Target, an ASCH domain-containing protein from Clostridia: MKKQWETPELEEMPVVILSLHQKWWQKMAAGEKVLELRKTKPQCKVPFRVLVYVTGGAGVLGEFICPEVLEIKNFEEAEKKSKVPAHDIHNYAAGRCNKVYGWEVADAKEYPRAVTLEELGIKRAPQSWQYMR

Starting nanobody, numbered sequentially along its chain: EVQLVESGGGLVQPGGSLRLSCAASGFSISSPGIIGWVRRAPGKGEELVATIQPGRGRTWYADSVKGRFTISADISKNTAYLQMNSLRVEDTAVYYCARWVSGYSGQPGRTYWGQGTLVTVSS

Backbone model:
Amino acid sequence: MKKQWETPELEEMPVVILSLHQKWWQKMAAGEKVLELRKTKPQCKVPFRVLVYVTGGAGVLGEFICPEVLEIKNFEEAEKKSKVPAHDIHNYAAGRCNKVYGWEVADAKEYPRAVTLEELGIKRAPQSWQYMR
Amino acid sequence: EVQLVESGGGLVQPGGSLRLSCAASGFSISSPGIIGWVRRAPGKGEELVATIQPGRGRTWYADSVKGRFTISADISKNTAYLQMNSLRVEDTAVYYCARWVSGYSGQPGRTYWGQGTLVTVSS
Repeated sequence: MKKQWETPELEEMPVVILSLHQKWWQKMAAGEKVLELRKTKPQCKVPFRVLVYVTGGAGVLGEFICPEVLEIKNFEEAEKKSKVPAHDIHNYAAGRCNKVYGWEVADAKEYPRAVTLEELGIKRAPQSWQYMR
Repeated sequence: EVQLVESGGGLVQPGGSLRLSCAASGFSISSPGIIGWVRRAPGKGEELVATIQPGRGRTWYADSVKGRFTISADISKNTAYLQMNSLRVEDTAVYYCARWVSGYSGQPGRTYWGQGTLVTVSS
């Protein structure tokens, strides 16, 4: 068995694109919202970049780095970090899976101009999120 | 040119402590971006250990190190630190300092790596 670590291959970050309403993006960009809530998570390594498509045709307005994705178990803590009221988190978690994942938000950065989906080679905005390439 | 130079690794007994340093040059660590530590143990992939945004004072820790490791930065020395307490055999790894920068205006985000410093925890 070859040792994976003998020649370390330190790679670039994986990239995903995520659809988000403008009000939540504004809170991320302001440094207020440090947790984003989703029903699923990527299977890629951390940290990864998250390109933020702001819904309503605004385009990709910025990005953040996600250092970790955790299953949410403390809704009061998640409320503080996500800026989503705890009862809304509870309602969002309700359903077949009963799981919510928190995507940690670091280094949120708004671009000087929006990037279009066409510029990224993407035909449609993701329903929630998708891998880039 | 961006450079990250790690130091402070070595051999330590379980329960001991070490402090790793990451001296940065070619940029100010108060600039936008994240600085942190990644470790790679034999037969295992990369594990993100801790990050800091020095200008904002925000930190993040992997569950495996919470309560034992502390990341910090000294902007005046352009250096990040990882204080590792209550070390365990499982913490044995090469520790790399890294800088992650989000993309902007047609430039992709980037990762910059140091050379690594070996930490061995053994009795």

All structures and outcomes here are computed predictions, and none has been confirmed by experiment.

## Round 1: Trp100Pro and Ser102Lys

In the binder's CDR3, Trp100 rests against target Met13 and Pro47, while Ser102 touches target Glu63 and hydrogen-bonds to Asp107 and Lys109. Upon Trp100Pro and Ser102Lys, the complex is predicted to form far less readily, so the starting design remains the reference. No reliable pose emerges. Losing the aromatic ring or crowding the serine's site could each be responsible.

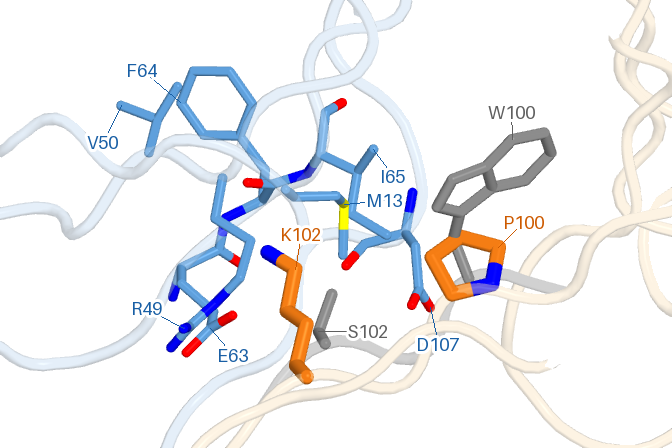
Trp100Pro and Ser102Lys on the earlier pose, with old side chains gray, new ones orange and target residues, including Met13, Glu63 and Asp107, blue. Throughout, dashed lines are the polar contacts of just the one model drawn; the description keeps to bonds found in a majority of the models.

## Round 2: Pro54Val

Binder Pro54, in CDR2, has no lasting contact with the target. When introduced, Pro54Val greatly improves predicted binding, and the variant becomes the reference. Valine makes no lasting contact either, but binder Ile34 gains target Pro47, and binder Trp60 trades packing against target Glu68 for Ala106 and a hydrogen bond to Glu104. Removing proline's backbone constraint may let CDR2 settle differently.

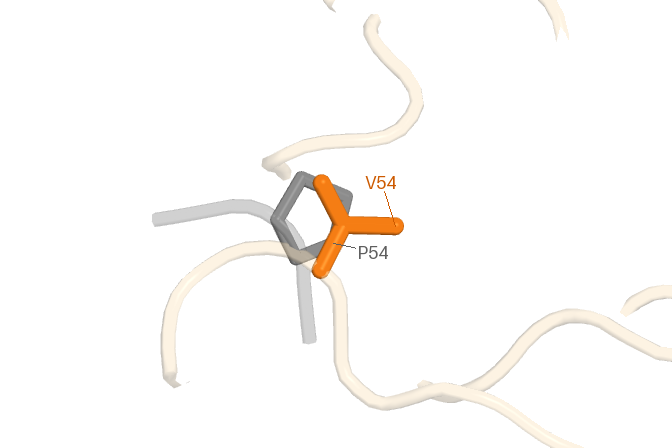
Pro54Val, with no target residue near enough to draw.

## Round 3: Pro32Ala and Ser105Met

Binder Pro32, in CDR1, grazes target Asp107, and Ser105, in CDR3, grazes target Tyr111 and Val115. For the Pro32Ala and Ser105Met variant, predicted affinity rises, and both swaps enter the reference. Ala32 stays peripheral, whereas Met105 lies against target Arg113 and Val115, and binder Tyr104 gains target Pro112. The added packing may explain the gain, though neither swap is tested alone.

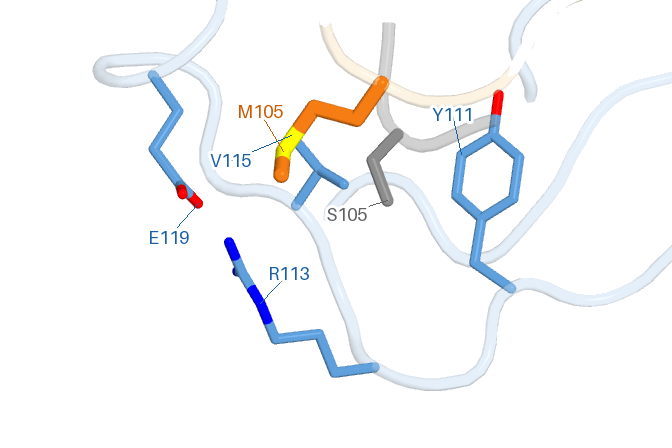
Ser105Met beside target Tyr111, Arg113, Val115 and Glu119.

## Round 4: Ala32Asp and Arg58Lys

Consider Ala32Asp with Arg58Lys. Binder Ala32 skims target Asp107, while Arg58, in CDR2, touches target Val34, forms a salt bridge with Glu104 and hydrogen-bonds to the Val105 backbone. The pair badly hurts predicted binding and is dropped. Asp32 gains a salt bridge to target Lys109, but Lys58 only brushes target Val34, and binder Trp60 loses target Pro67 and its bond to Glu104. Lysine keeps the charge but probably cannot reproduce arginine's branched hydrogen bonding.

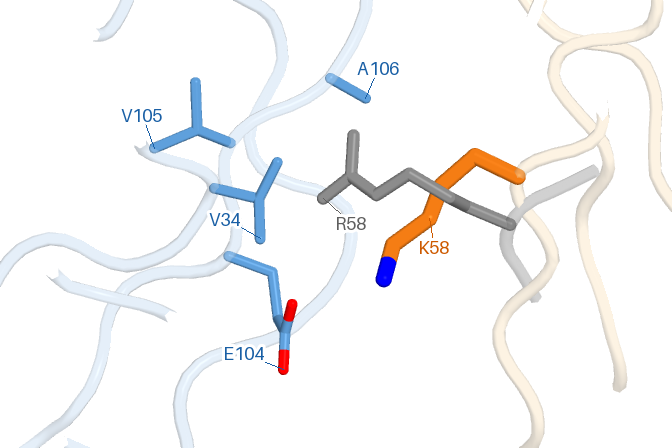
Arg58Lys beside target Val34, Glu104, Val105 and Ala106.

## Round 5: Ile34Lys and Ser102Asp

Binder Ile34, in CDR1, sits against target Pro47 and Ile65, while Ser102 touches target Ile65 and hydrogen-bonds to Glu63. Upon Ile34Lys and Ser102Asp, the modelled complex forms far less readily, and the reference stands. The binder cannot be placed with confidence. Either charge could be costly, with lysine on a nonpolar patch and aspartate beside a glutamate.

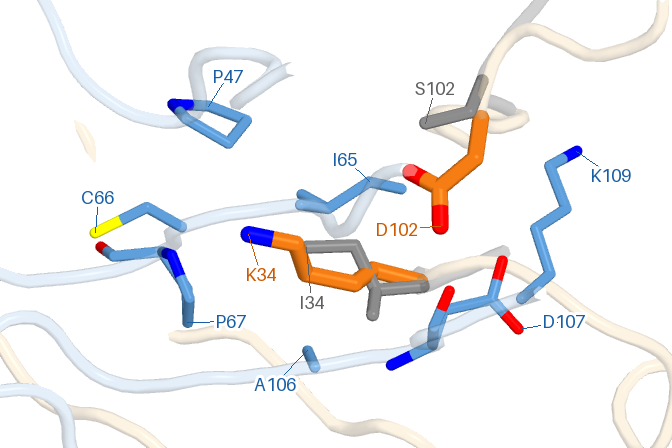
Ile34Lys and Ser102Asp on the earlier pose, near target Pro47, Ile65 and Asp107.

## Round 6: Gly106Thr

Binder Gly106 follows Met105 in CDR3 and has no consistent target contact. Introduced into this binder, Gly106Thr severely impairs predicted binding and is set aside. There is no dependable pose to explain why. The loop in its current sequence may lack room for a branched side chain.

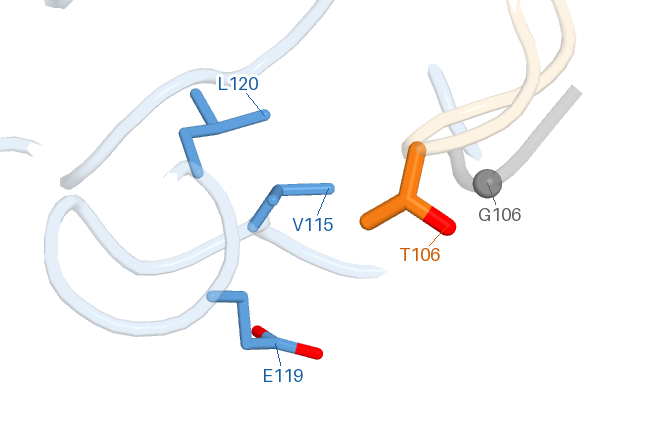
Gly106Thr near target Val115, Glu119 and Leu120.

## Round 7: Gly33Thr and Arg58Leu

Binder Gly33 hydrogen-bonds through its backbone to target Asp107, and Arg58 engages target Val34, Glu104 and Val105. For the Gly33Thr and Arg58Leu variant, expected affinity falls steeply, so neither swap is kept. The pose is uncertain. Leucine cannot supply arginine's polar bonds, and threonine may strain the CDR1 backbone.

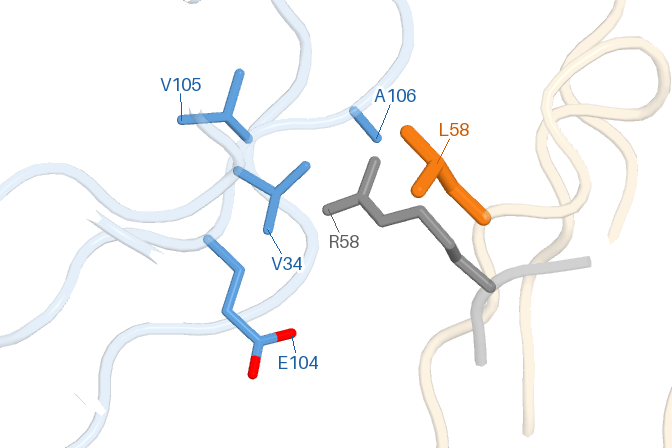
Arg58Leu near target Val34, Glu104, Val105 and Ala106.

## Round 8: Gly33Ser and Arg110Lys

Next come Gly33Ser and Arg110Lys. Binder Gly33 bonds to target Asp107, while Arg110, in CDR3, only brushes target Met13. The swaps greatly hurt predicted binding, and the reference holds. Lys110 keeps that faint contact, but Ser33 loses the backbone bond, and binder Ile34 and Arg58 both shed contacts. This suggests that position 33 needs glycine, without isolating it.

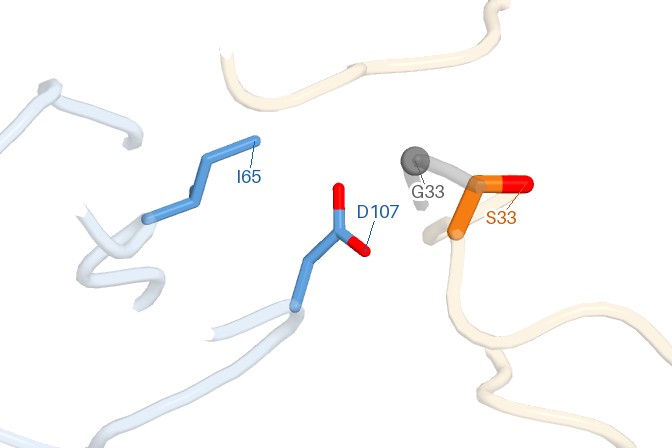
Gly33Ser beside target Ile65 and Asp107.

## Round 9: Met105Gly and Gly106Thr

Binder Met105 leans on target Arg113 and Val115, while Gly106 has no regular partner. Upon Met105Gly and Gly106Thr, the complex is predicted to form more readily, and this variant becomes the reference. The Gly105 backbone hydrogen-bonds to target Arg49 and Tyr111, and Thr106 meets target Leu120. Binder Tyr104 takes over the methionine's former partners.

Gly106Thr alone is strongly unfavorable in round 6, so its effect depends on its neighbor. Glycine at 105 probably supplies the flexibility or space that lets threonine fit.

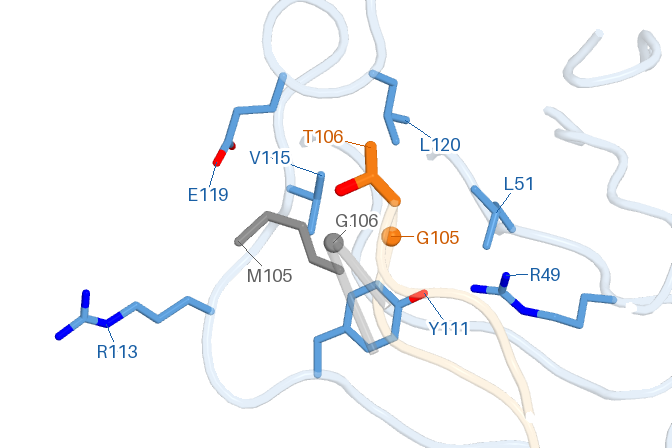
Met105Gly and Gly106Thr among target Arg49, Tyr111, Arg113, Val115 and Leu120.

## Round 10: Ser102Ile

Binder Ser102 nestles against target Glu63 and Ile65. When introduced, Ser102Ile sharply impairs modelled binding and is discarded. No trustworthy pose results. The site is probably too tight for a larger, branched side chain.

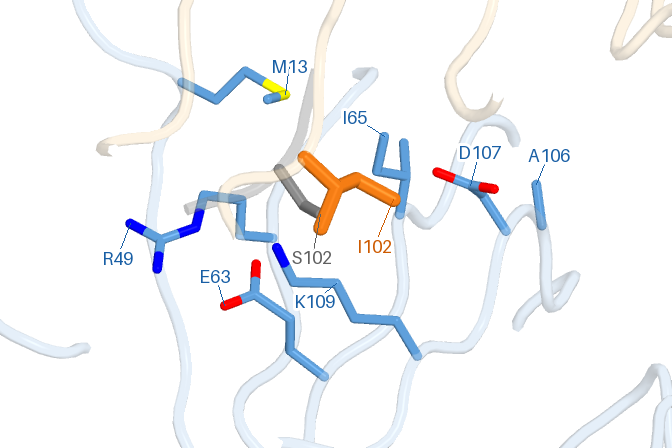
Ser102Ile on the earlier pose, near target Arg49, Glu63, Ile65 and Asp107.

## Round 11: Ala32Pro and Gly103Ala

Binder Ala32 lightly touches target Asp107, and the Gly103 backbone hydrogen-bonds to target Glu63 and Lys109. For the Ala32Pro and Gly103Ala variant, predicted affinity falls far below that of the reference, which stays. Both positions keep their contacts, but the binder shifts, and its Ile34, Gln53 and Arg56 each lose a contact. Since earlier references accommodate Pro32, the added methyl at 103 is the likelier cause.

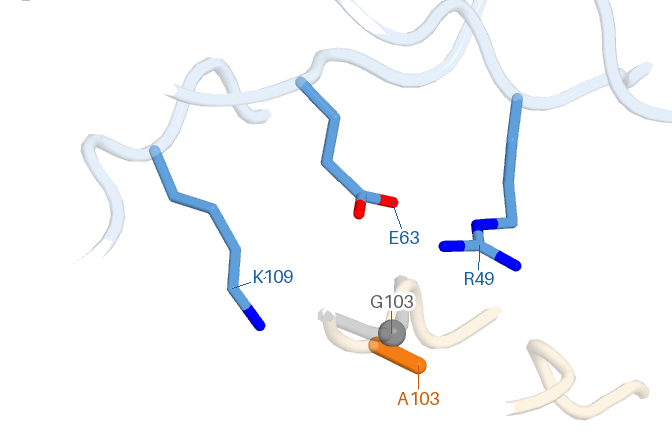
Gly103Ala beside target Arg49, Glu63 and Lys109.

## Round 12: Thr106Ile and Tyr112Leu

In the binder's CDR3, Thr106 contacts target Leu120, and Tyr112 grazes target Leu10. Upon Thr106Ile and Tyr112Leu, the complex is expected to form far less readily, and neither swap carries forward. Without a credible pose, contacts cannot explain the loss or assign it to either swap.

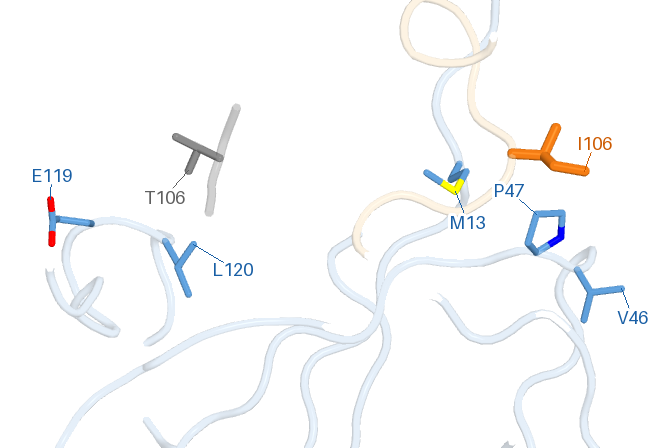
Thr106Ile on the earlier pose, with target residues including Glu119 and Leu120.

## Round 13: Ala32Asp and Tyr104Ser

Binder Ala32 skims target Asp107, while Tyr104 covers target Tyr111, Pro112 and Val115 and hydrogen-bonds to the Arg113 backbone. Introduced together, Ala32Asp and Tyr104Ser impair predicted binding, leaving the reference unchanged. The pose moves, Asp32 lies against the like-charged target Asp107, and Ser104 scarcely reaches target Tyr111 and Pro112. Both repulsion and lost aromatic packing may contribute.

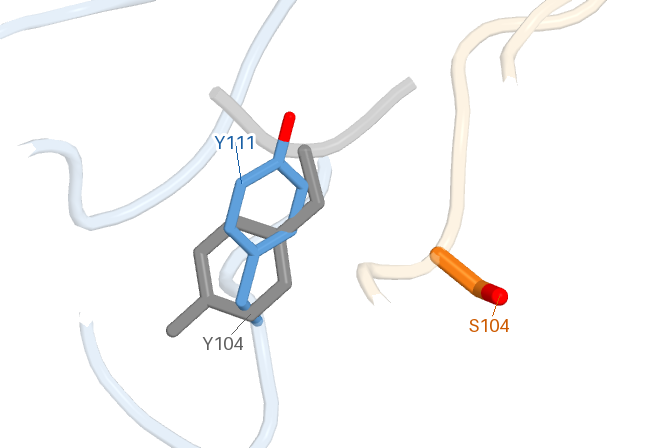
Tyr104Ser beside target Tyr111, with the old binder laid onto the new pose.

## Round 14: Ser102Ala

Binder Ser102 sits against target Glu63 and Ile65. For the Ser102Ala variant, computed affinity stays about level, and the reference keeps serine. Alanine preserves both contacts. Taken with Ser102Ile, this suggests that small size matters more here than the hydroxyl.

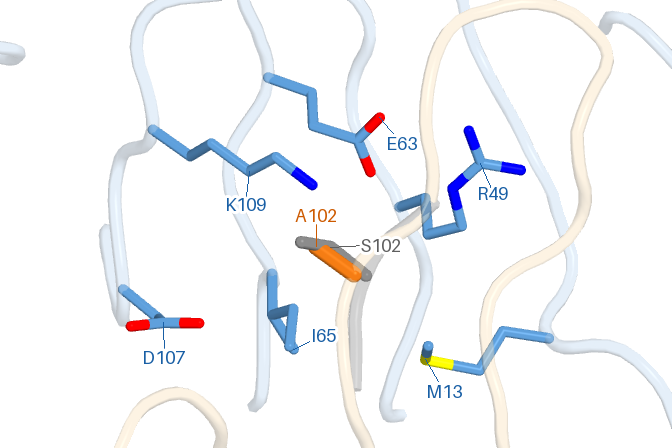
Ser102Ala among target Met13, Arg49, Glu63 and Ile65.

## Round 15: Tyr104Leu and Pro108Tyr

Take Tyr104Leu with Pro108Tyr, both in CDR3. Binder Tyr104 lies across the target loop around Pro112, and binder Pro108 touches target Glu12. The pair severely hurts predicted binding and is dropped. No convincing placement emerges. Leucine lacks tyrosine's ring and hydroxyl, while replacing proline adds bulk and may loosen CDR3, so either could matter.

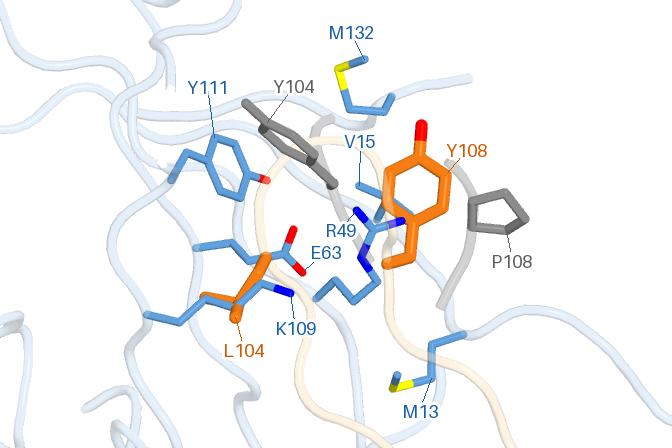
Tyr104Leu and Pro108Tyr on the earlier pose, near target Met13, Arg49, Glu63 and Tyr111.

## Round 16: Trp100Ile and Tyr104Val

Binder Trp100 rests on target Met13 and Pro47, and Tyr104 engages target Tyr111, Pro112, Arg113 and Val115. Upon Trp100Ile and Tyr104Val, the modelled complex forms far less readily, and the reference stands. Ile100 retains only target Met13, and Val104 only target Tyr111. The smaller side chains probably cannot span the surfaces that the rings cover.

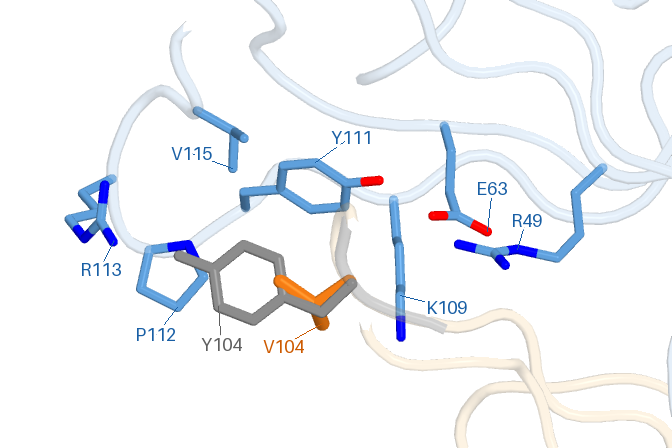
Tyr104Val near target Tyr111, Pro112, Arg113 and Val115.

## What the predictions favor

The best design comes from round 9 and is predicted to bind far better than the start, from which it differs by Pro32Ala, Pro54Val, Ser105Gly and Gly106Thr.

Final sequence: EVQLVESGGGLVQPGGSLRLSCAASGFSISSAGIIGWVRRAPGKGEELVATIQVGRGRTWYADSVKGRFTISADISKNTAYLQMNSLRVEDTAVYYCARWVSGYGTQPGRTYWGQGTLVTVSS

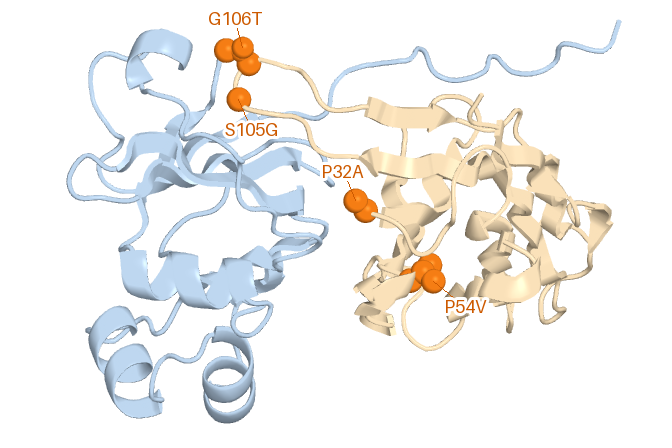
The final complex, with the target pale blue, the binder pale orange and side chains that differ from the start as orange spheres.

The predictions favor a CDR3 that combines aromatic rings with very small residues. Binder Trp100 covers target Met13 and Pro47, and Tyr104 covers the target loop around Pro112, although neither is swapped alone. Binder position 102 suits serine or alanine. Glycines at 103 and 105 offer backbone hydrogen bonds to target Glu63, Lys109, Arg49 and Tyr111, and binder Thr106 is favored beside Gly105 but not beside Met105.

Elsewhere, the preferred binder keeps Gly33 for target Asp107, nonpolar Ile34 for target Pro47 and Ile65, and Arg58 and Trp60 around target Glu104. Valine outranks proline at binder position 54, apparently indirectly. Framework Tyr96 and Trp113, never varied, lie against the target's N-terminal stretch.

The predictions disfavor bulk at binder position 102. On the weaker evidence of paired swaps, they also disfavor side chains at 33 or 103, charges at 34 or 102, aspartate at 32, replacing Arg58, and shrinking Trp100 or Tyr104.